Side-chain swaps in a nanobody designed against holo-[acyl-carrier-protein] synthase

The starting design was a 113-residue nanobody set against a largely helical site on holo-[acyl-carrier-protein] synthase from Betaproteobacteria incertae sedis. All structures and binding outcomes below were computed, not measured.

Target sequence: MIYGIGTDIVTISRIDKPLQRFGERFTARFLSAVERQSPPAQALQAAWVAKRFAAKEAFLKALGMGLAGPVRLVDLTICHDTAGRPYFEYTPSVAALLAERSIKTIHLSISDEQTLACAFVVMEC

Starting design: QVQLVESGGGLVQPGRSLRLSCAASGYDIRFDSAAWYRQAPGKQRELVASINFLGTTYYADSVKGRFTISRDNGKNTVYLQMNSLKPEDTAVYYCNVGNVEYWGQGTQVTVSS

This is the structural model for those sequences.
């Protein structure tokens, strides 16, 4: 059964501008500590960051608890399996919240073009 | 020291409007999500509206079409425009920044004839 779905589309330049101006002061507000440890080459960073922001916003939309609710964006980490497919890892507090709502499986898909990043999240209960 | 100061509450008649402000100091809120919550006497605090750093908004069903959240990063301030106020909107309204990390002290809104 589907608990919720969420999508988010981010114009990459809207990420690139604050990234160039503020660097880690900007990204620390939404990237997890793990994500901040291994950023890609600088030329790829705007798209890389935009995809993660879109994925995390899509997660919040699928959960349906507001964009400033109890789940912090820094509590979510975007990971990739051996086939390169993206998935979420998250803190124990987020895991407990998902369990309370009987959410068993979370699917993530991410795409980008030159100017846009898009993410789609499906939560199954 | 981070401070959030809410203002703009008061006593108004049904159908009137109020604009709440949340001014932050000691912390640049530009890159955070921000929210307004409210708590009526004897009830749990509930989310009213939220806005992320890119301006995407969320509203509780009870306020959709009547309330508008916005932000002015130049003034380090978050706003809640409340139109067509109803007695059921009577509550203390709280500003939140950083996903429940920083809270203001609240401002009272009372809607009664």
């Amino acid at each position: 059964m589907i608990y919720g779905i969420g999508t988010d589309i981010v114009t990459i330049s809207r990420i690139d501008k604050p990234l160039q101006r503020f660097g880690e002061r900007f990204t620390a507000r939404f990237l997890s500590a793990v994500e901040r440890q291994s950023p890609p080459a600088q030329a790829l960073q705007a798209a890389w960051v935009a995809k993660r922001f879109a994925a995390k916003e899509a997660f919040l939309k699928a959960l349906g608890m507001g964009l400033a609710g109890p789940v912090r964006l820094v509590d979510l980490t975007i990971c990739h399996d051996t086939a390169g497919r993206p998935y979420f890892e998250y803190t124990p507090s987020v895991a407990a919240l998902l369990a309370e709502r009987s959410i068993k499986t979370i699917h993530l898909s991410i795409s980008d073009e030159q100017t846009l990043a898009c993410a789609f999240v499906v939560m199954e209960c | 020291q981070v401070q959030l100061v809410e203002s703009g509450g008061g006593l108004v008649q049904p159908g009137r409007s109020l604009r709440l402000s949340c001014a932050a100091s000691g912390y640049d809120i530009r890159f955070d999500s921000a929210a307004w919550y409210r708590q009526a006497p004897g009830k749990q605090r509930e989310l009213v509206a939220s806005i992320n750093f890119l301006g995407t908004t969320y509203y509780a069903d009870s306020v959709k079409g009547r309330f508008t959240i916005s932000r002015d990063n130049g003034k380090n301030t978050v706003y809640l425009q409340m139109n067509s106020l109803k007695p059921e909107d009577t509550a203390v309204y709280y500003c939140n920044v950083g996903n429940v990390e920083y809270w203001g002290q609240g401002t009272q809104v009372t809607v009664s004839s």

Numbering is sequential along each chain rather than by an antibody scheme. The binder's CDR1 lay along target Arg21, Phe22, Arg25, Phe26 and Arg29. Its CDR2 reached target Arg14, Ile15, Phe53 and Glu57, while CDR3 and framework Tyr37 met the target loop around Ala68. Each variant carried two swaps in the binder and was compared with the reference, the best design up to that point.

Variant 1. In terms of predicted binding, aspartate 32 to asparagine with serine 33 to arginine was a large step backward. In CDR1, Asp32 had formed a salt bridge with target Arg29, and Ser33 a hydrogen bond with the backbone of target Leu67. The variant could not be placed reliably, perhaps because it added bulk and net positive charge near an arginine.

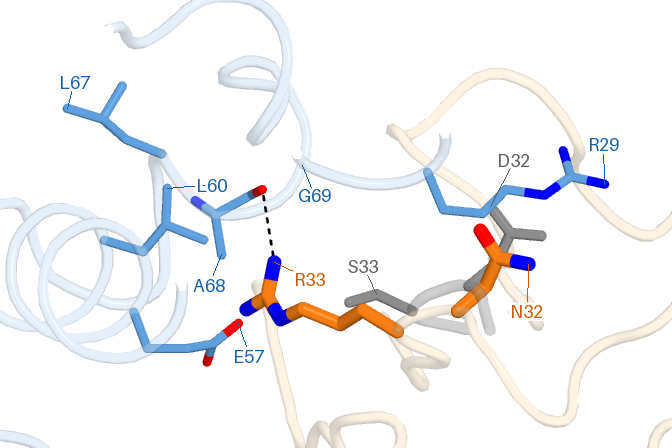
Aspartate 32 to asparagine and serine 33 to arginine near target Arg29, Leu67 and Ala68, with old side chains gray, new ones orange and target residues blue. In every panel, a dashed line is a polar contact in that particular model; the text goes by what most predictions agree on, which may be fewer bonds.

Variant 2. Phenylalanine 53 to tyrosine with tyrosine 58 to phenylalanine, both in CDR2, gave a large predicted regression. The binder's Phe53 had nestled among target Ile15, Pro18, Phe26 and Phe53, while Tyr58 only grazed target Leu67. No dependable pose emerged; a hydroxyl may be unwelcome in that nonpolar pocket.

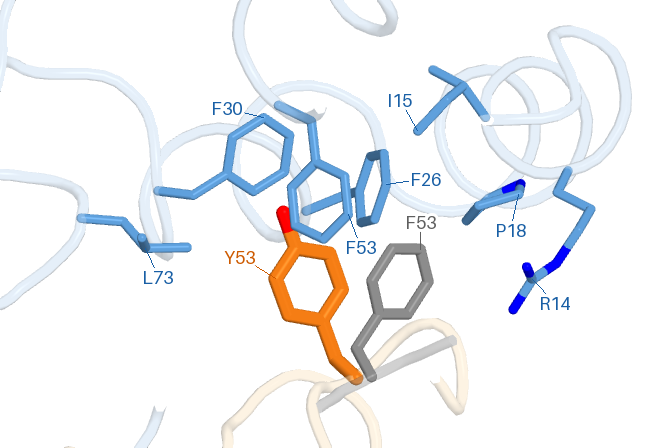
Phenylalanine 53 to tyrosine among target Ile15, Pro18, Phe26 and Phe53.

Variant 3. Once serine 50 to threonine and valine 100 to isoleucine were introduced, predicted binding was about the same. In CDR2, Thr50 lost serine's hydrogen bond to the backbone of target Leu67. In CDR3, Ile100 gave up valine's faint contact with target Ala68 and Gly69. These contacts appeared dispensable, and the reference stood.

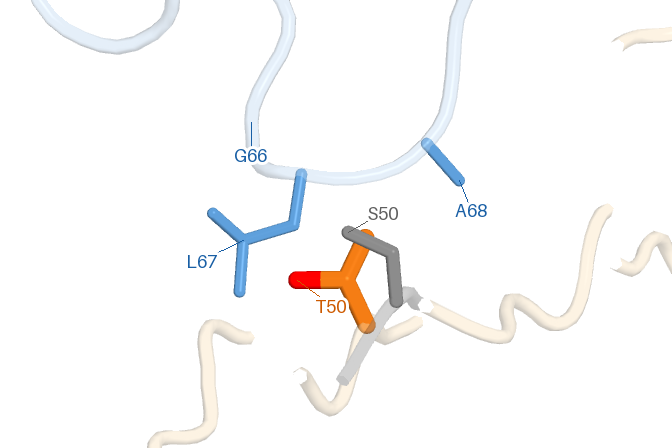
Serine 50 to threonine beside target Gly66, Leu67 and Ala68.

Variant 4. The predicted affinity for arginine 30 to glutamate with phenylalanine 31 to isoleucine, both in CDR1, was improved. Arg30 had faced the like charge of target Arg21, whereas Glu30 formed a salt bridge with it. Ile31 kept contact with target Phe22, Phe26 and Arg29 and traded Pro18 for Arg25. Turning repulsion into attraction plausibly helped, although neither swap was tested alone. Both were carried forward.

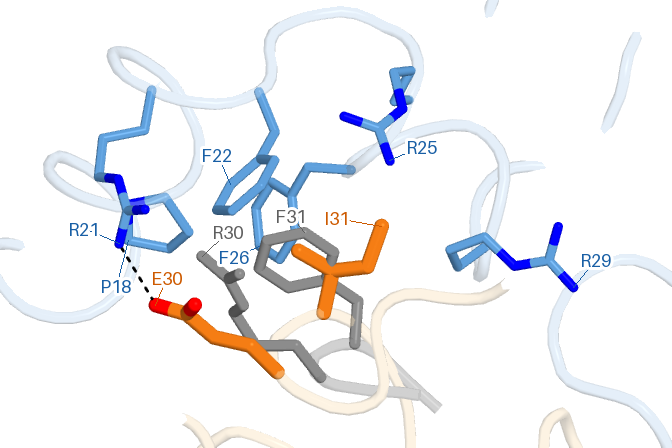
Arginine 30 to glutamate and phenylalanine 31 to isoleucine against target Arg21, Phe22, Arg25, Phe26 and Arg29.

Variant 5. For modelled binding, aspartate 32 to isoleucine with tyrosine 58 to phenylalanine was a large step down from the new reference. Ile32 still leaned on target Arg29 but could not form a salt bridge. Phe58 lay against target Met65, as the tyrosine had. The missing charge, the missing hydroxyl or both could have been responsible.

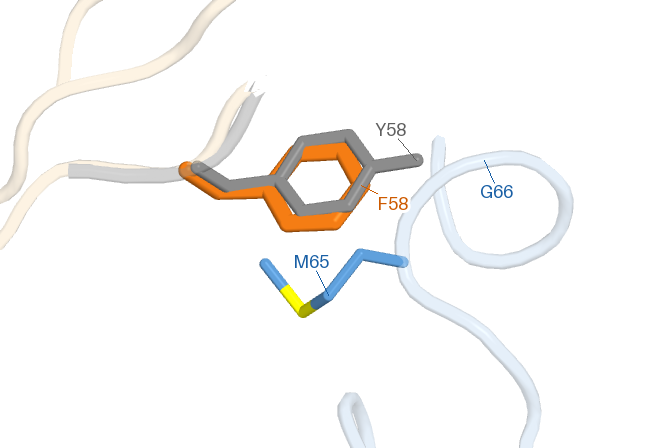
Tyrosine 58 to phenylalanine beside target Met65 and Gly66.

Variant 6. Serine 50 to threonine with leucine 54 to valine produced a marked regression in predicted binding. Thr50 settled against target Leu67. In CDR2, Val54 kept the backbone hydrogen bond to target Arg14 but touched target Ile15 instead of Val10. Leucine's longer reach may matter, particularly as Thr50 had been tolerated in variant 3.

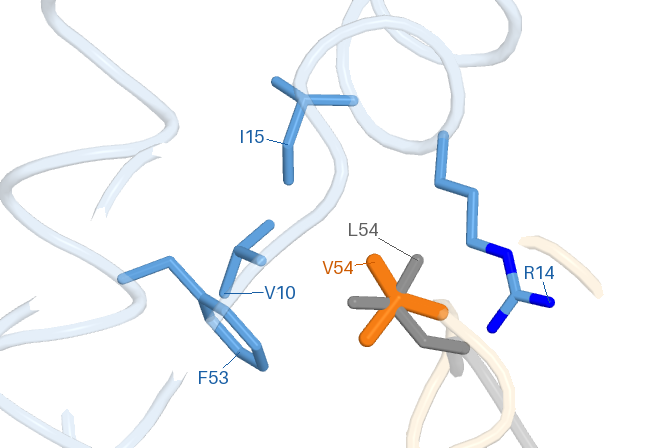
Leucine 54 to valine among target Val10, Arg14, Ile15 and Phe53.

Variant 7. With tyrosine 27 to lysine and aspartate 32 to glutamate in place, the design became a much weaker binder in the prediction. In CDR1, Tyr27 had hydrogen-bonded to target Arg29, and Lys27 put a positive charge beside that arginine. Since Glu32 preserved its salt bridge, repulsion was a likely contributor.

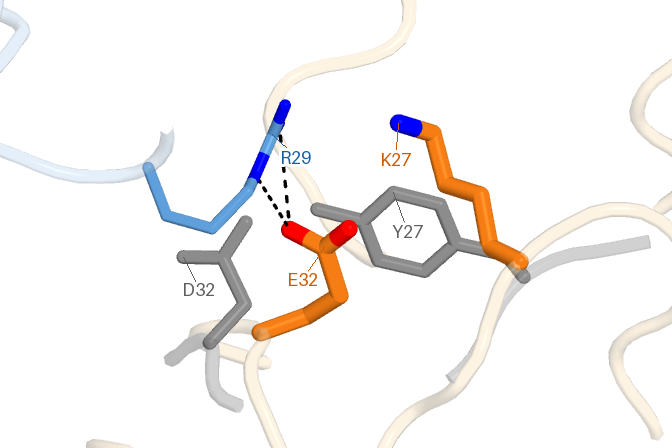
Tyrosine 27 to lysine and aspartate 32 to glutamate around target Arg29.

Variant 8. The computed affinity for aspartate 28 to tyrosine with asparagine 99 to tyrosine was severely compromised. CDR1 lost the salt bridge from Asp28 to target Arg25, and CDR3 lost the hydrogen bond from Asn99 to the backbone of target Val71. The new rings lay against target Phe22 and Arg25, and Leu67 and Leu73, respectively, which apparently did not compensate.

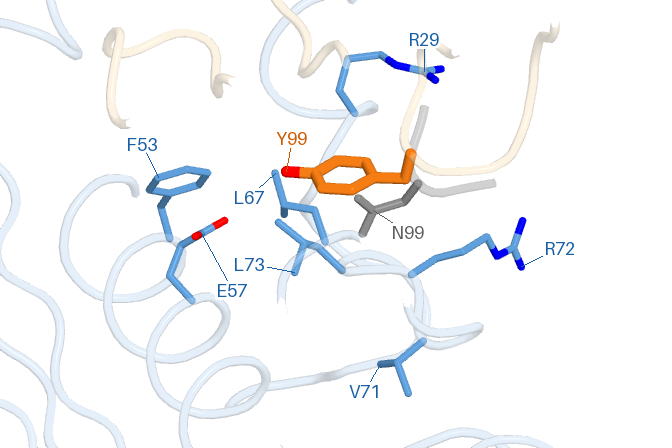
Asparagine 99 to tyrosine near target Leu67, Val71, Arg72 and Leu73.

Variant 9. In predicted binding, isoleucine 31 to arginine with phenylalanine 53 to tyrosine was a major step backward. Both original side chains had rested on target Phe26, and the variant found no reliable pose. Arg31 would bring positive charge between target Arg25 and Arg29, and Tyr53 a polar group into the pocket.

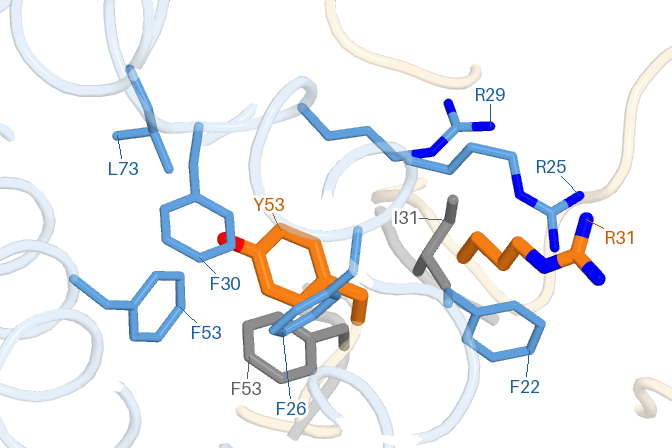
Isoleucine 31 to arginine and phenylalanine 53 to tyrosine near target Phe22, Arg25, Phe26, Arg29 and Phe53.

Variant 10. Tyrosine 27 to asparagine with serine 50 to threonine gave a steep predicted regression. Tyr27 had lain against target Arg29, and Ser50 had brushed target Met65. The variant's position was too uncertain for new contacts to explain the result.

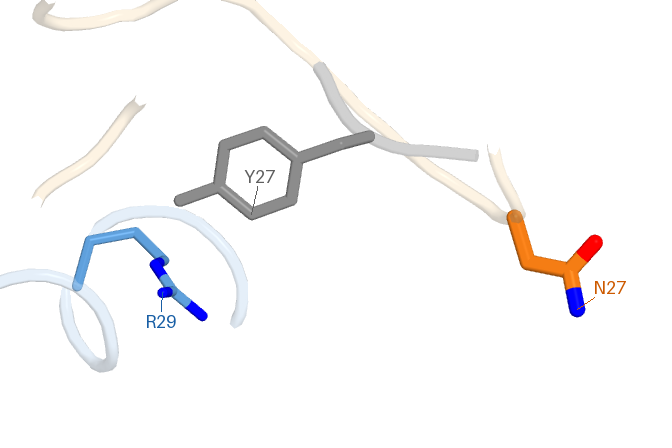
Tyrosine 27 to asparagine beside target Arg29, with the variant laid onto the earlier design's pose.

Variant 11. Once asparagine 52 to isoleucine and glycine 55 to aspartate entered CDR2, the design was expected to bind far more weakly. Asn52 had hydrogen-bonded to target Glu57, which an isoleucine side chain cannot do, while Gly55 had only skimmed target Arg14. No trustworthy pose was obtained, possibly because the glutamate was left without a partner.

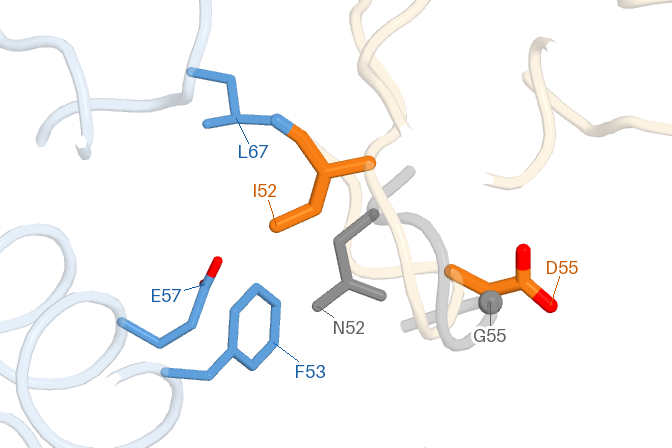
Asparagine 52 to isoleucine and glycine 55 to aspartate, with target Phe53, Glu57 and Leu67.

Variant 12. The predicted affinity for tyrosine 27 to glutamine with asparagine 99 to aspartate was compromised. Gln27 no longer hydrogen-bonded to target Arg29. Asp99 stayed against target Arg72 but lost the bond to the backbone of target Val71. The binder's Asp28 also lost its salt bridge, so the cost may have been partly indirect.

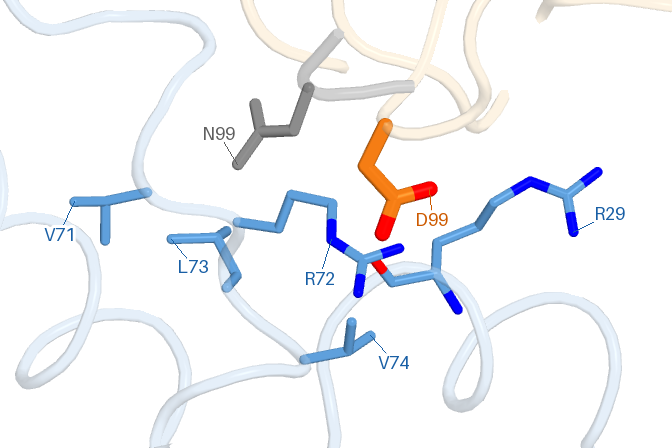
Asparagine 99 to aspartate near target Val71, Arg72 and Leu73.

Variant 13. In terms of modelled binding, isoleucine 31 to tryptophan with phenylalanine 53 to aspartate was a large step backward. The two residues that had covered target Phe26 became much bulkier and charged, respectively, and no credible pose was found. A carboxylate would be expected to suit the hydrophobic pocket poorly.

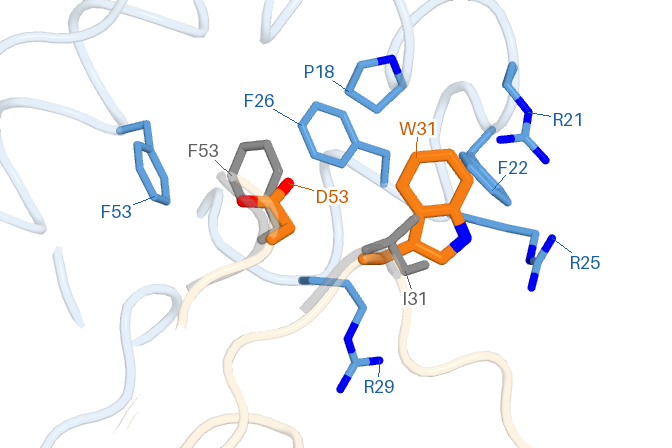
Isoleucine 31 to tryptophan and phenylalanine 53 to aspartate near target Phe22, Phe26 and Phe53, with the variant laid onto the earlier design's pose.

Variant 14. Aspartate 28 to glutamate with tyrosine 58 to phenylalanine was a predicted regression from the reference. Glu28 retained the salt bridge to target Arg25, while Phe58 shifted from target Met65 to Gly66. The contacts gave no clear cause, although all three variants carrying Phe58 had lost ground.

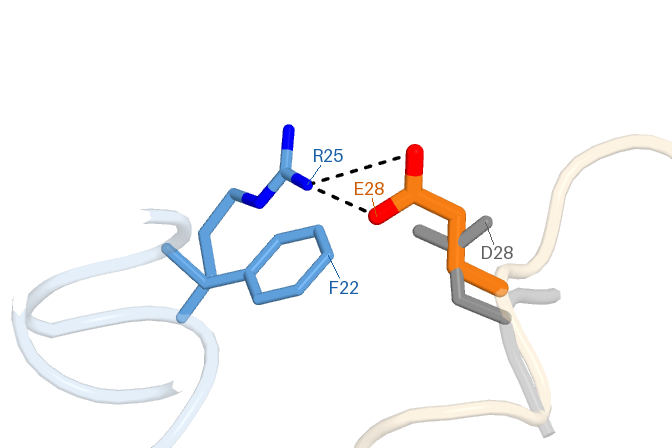
Aspartate 28 to glutamate beside target Phe22 and Arg25.

Variant 15. After aspartate 32 to methionine and tyrosine 58 to tryptophan, the modelled binder was neither tighter nor weaker. Met32 lost the salt bridge to target Arg29, while Trp58 covered target Gly66 as well as Met65. Either the larger ring offset the loss or the bridge was not essential. The reference was retained.

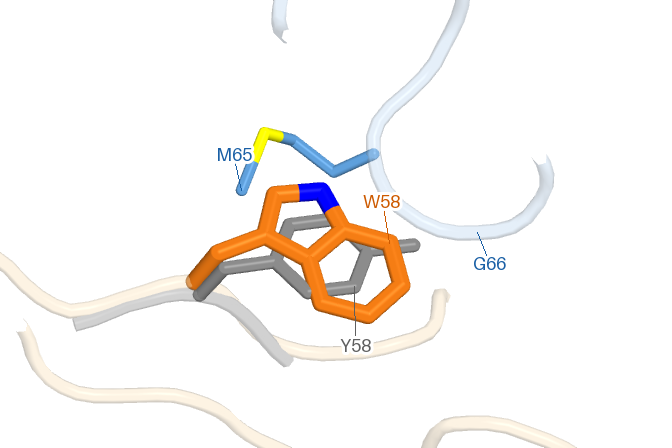
Tyrosine 58 to tryptophan against target Met65 and Gly66.

Variant 16. The expected affinity for aspartate 28 to glutamine with leucine 54 to glutamate was greatly compromised. The swaps removed the charge that had paired with target Arg25 and put a charge where leucine had met target Val10, Arg14 and Phe53. Either could account for the lack of a reliable pose.

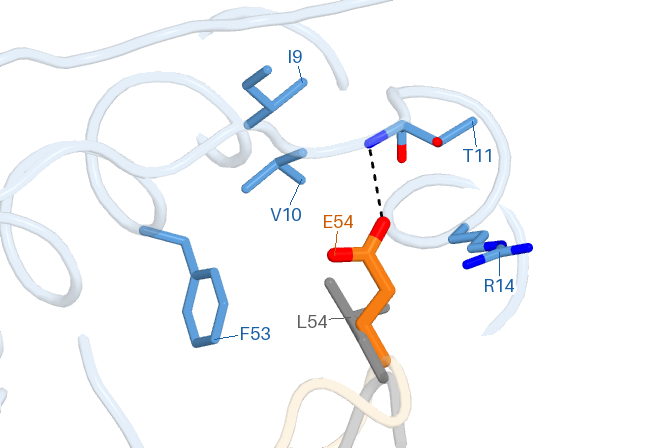
Leucine 54 to glutamate near target Val10, Arg14 and Phe53.

Variant 17. For predicted binding, tyrosine 27 to threonine with threonine 56 to aspartate was an improvement. Thr27 gave up tyrosine's contacts with target Arg29. In CDR2, Thr56 had made no lasting contact, and Asp56 sat near the like charge of target Asp8. The contacts did not explain the gain, but they showed that Tyr27 was replaceable. Both swaps entered the reference.

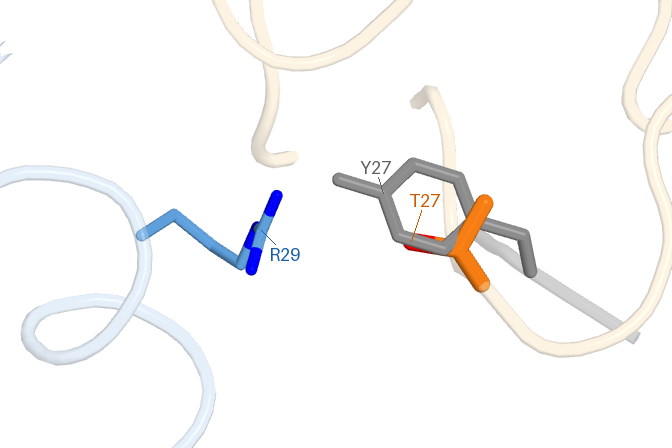
Tyrosine 27 to threonine near target Arg29.

Variant 18. Serine 50 to aspartate with asparagine 99 to glycine gave a large computed regression. Asp50 gained hydrogen bonds to the backbone of target Leu67 and Ala68, while Gly99 lost contact with the target. The binder's Ile31 also parted from target Arg29, and its Asn52 from target Phe53, suggesting that the new bonds came with a poorer fit elsewhere.

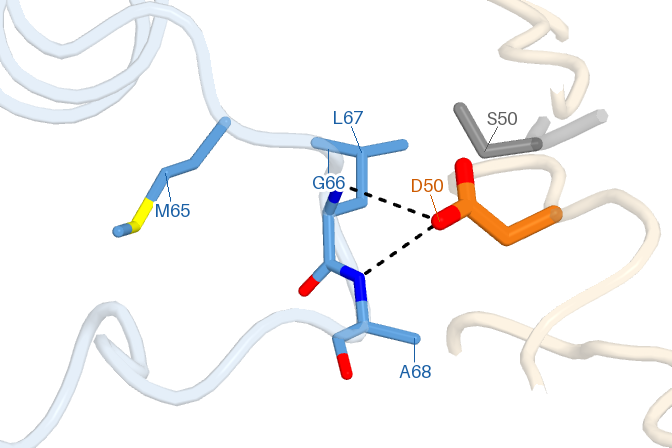
Serine 50 to aspartate beside target Met65, Gly66, Leu67 and Ala68.

Variant 19. Once glycine 55 to aspartate and valine 100 to glycine were introduced, the design became a tighter binder in the prediction. Asp55 made no lasting contact. Val100 had pressed against target Gly69, Pro70 and Arg72, whereas Gly100 only brushed Pro70. Removing its bulk may have let the binder reseat: Tyr37 met target Pro70 and Tyr58 hydrogen-bonded to the backbone of target Met65, although Asn99 lost its hydrogen bond. Both swaps were kept, and the tolerance of Asp55 pointed to Ile52 as the likelier problem in variant 11.

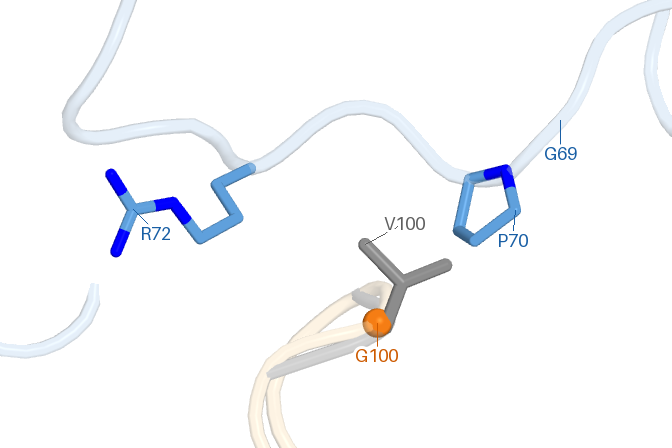
Valine 100 to glycine beside target Gly69, Pro70 and Arg72.

Variant 19 was the best design overall, with a confidently modelled interface and far better predicted binding than the start. It carried Thr27, Glu30, Ile31, Asp55, Asp56 and Gly100 from variants 4, 17 and 19.

Final design: QVQLVESGGGLVQPGRSLRLSCAASGTDIEIDSAAWYRQAPGKQRELVASINFLDDTYYADSVKGRFTISRDNGKNTVYLQMNSLKPEDTAVYYCNVGNGEYWGQGTQVTVSS

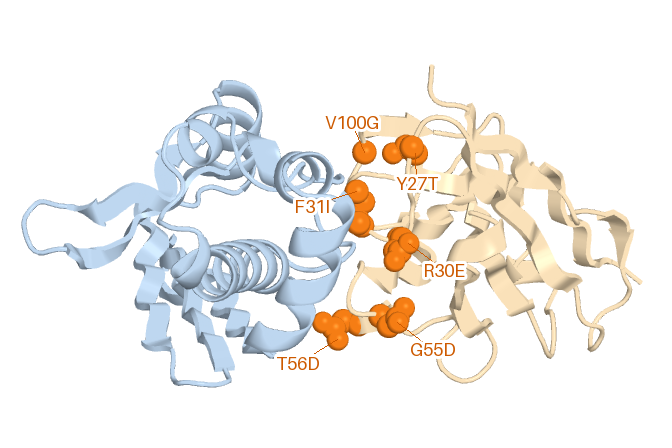
The final complex, with the target pale blue, the binder pale orange and side chains that differ from the start as orange spheres.

Because swaps came in pairs, preferences at single positions remain inferences. The predictions favored acidic binder residues facing the target's helical arginines: Glu30 at Arg21, Asp28 at Arg25, and Asp32 and Glu101 at Arg29, although the Asp32 bridge could be lost in one pairing. They also favored a hydrophobic core, with binder Ile31 on target Phe22 and Phe26, binder Phe53 among target Ile15, Phe26 and Phe53, and binder Leu54 reaching target Val10. Beside this core, binder Asn52 supplied a hydrogen bond to target Glu57.

Along the target loop from Met65 to Pro70, the predictions favored tyrosine or tryptophan at binder position 58 and glycine at 100, with framework Tyr37, Leu47 and Trp103 making contact. They disfavored added positive charge in CDR1, polar or charged groups at 53, a shorter or charged side chain at 54, phenylalanine at 58, and replacement of Asp28, Asn52 or Asn99.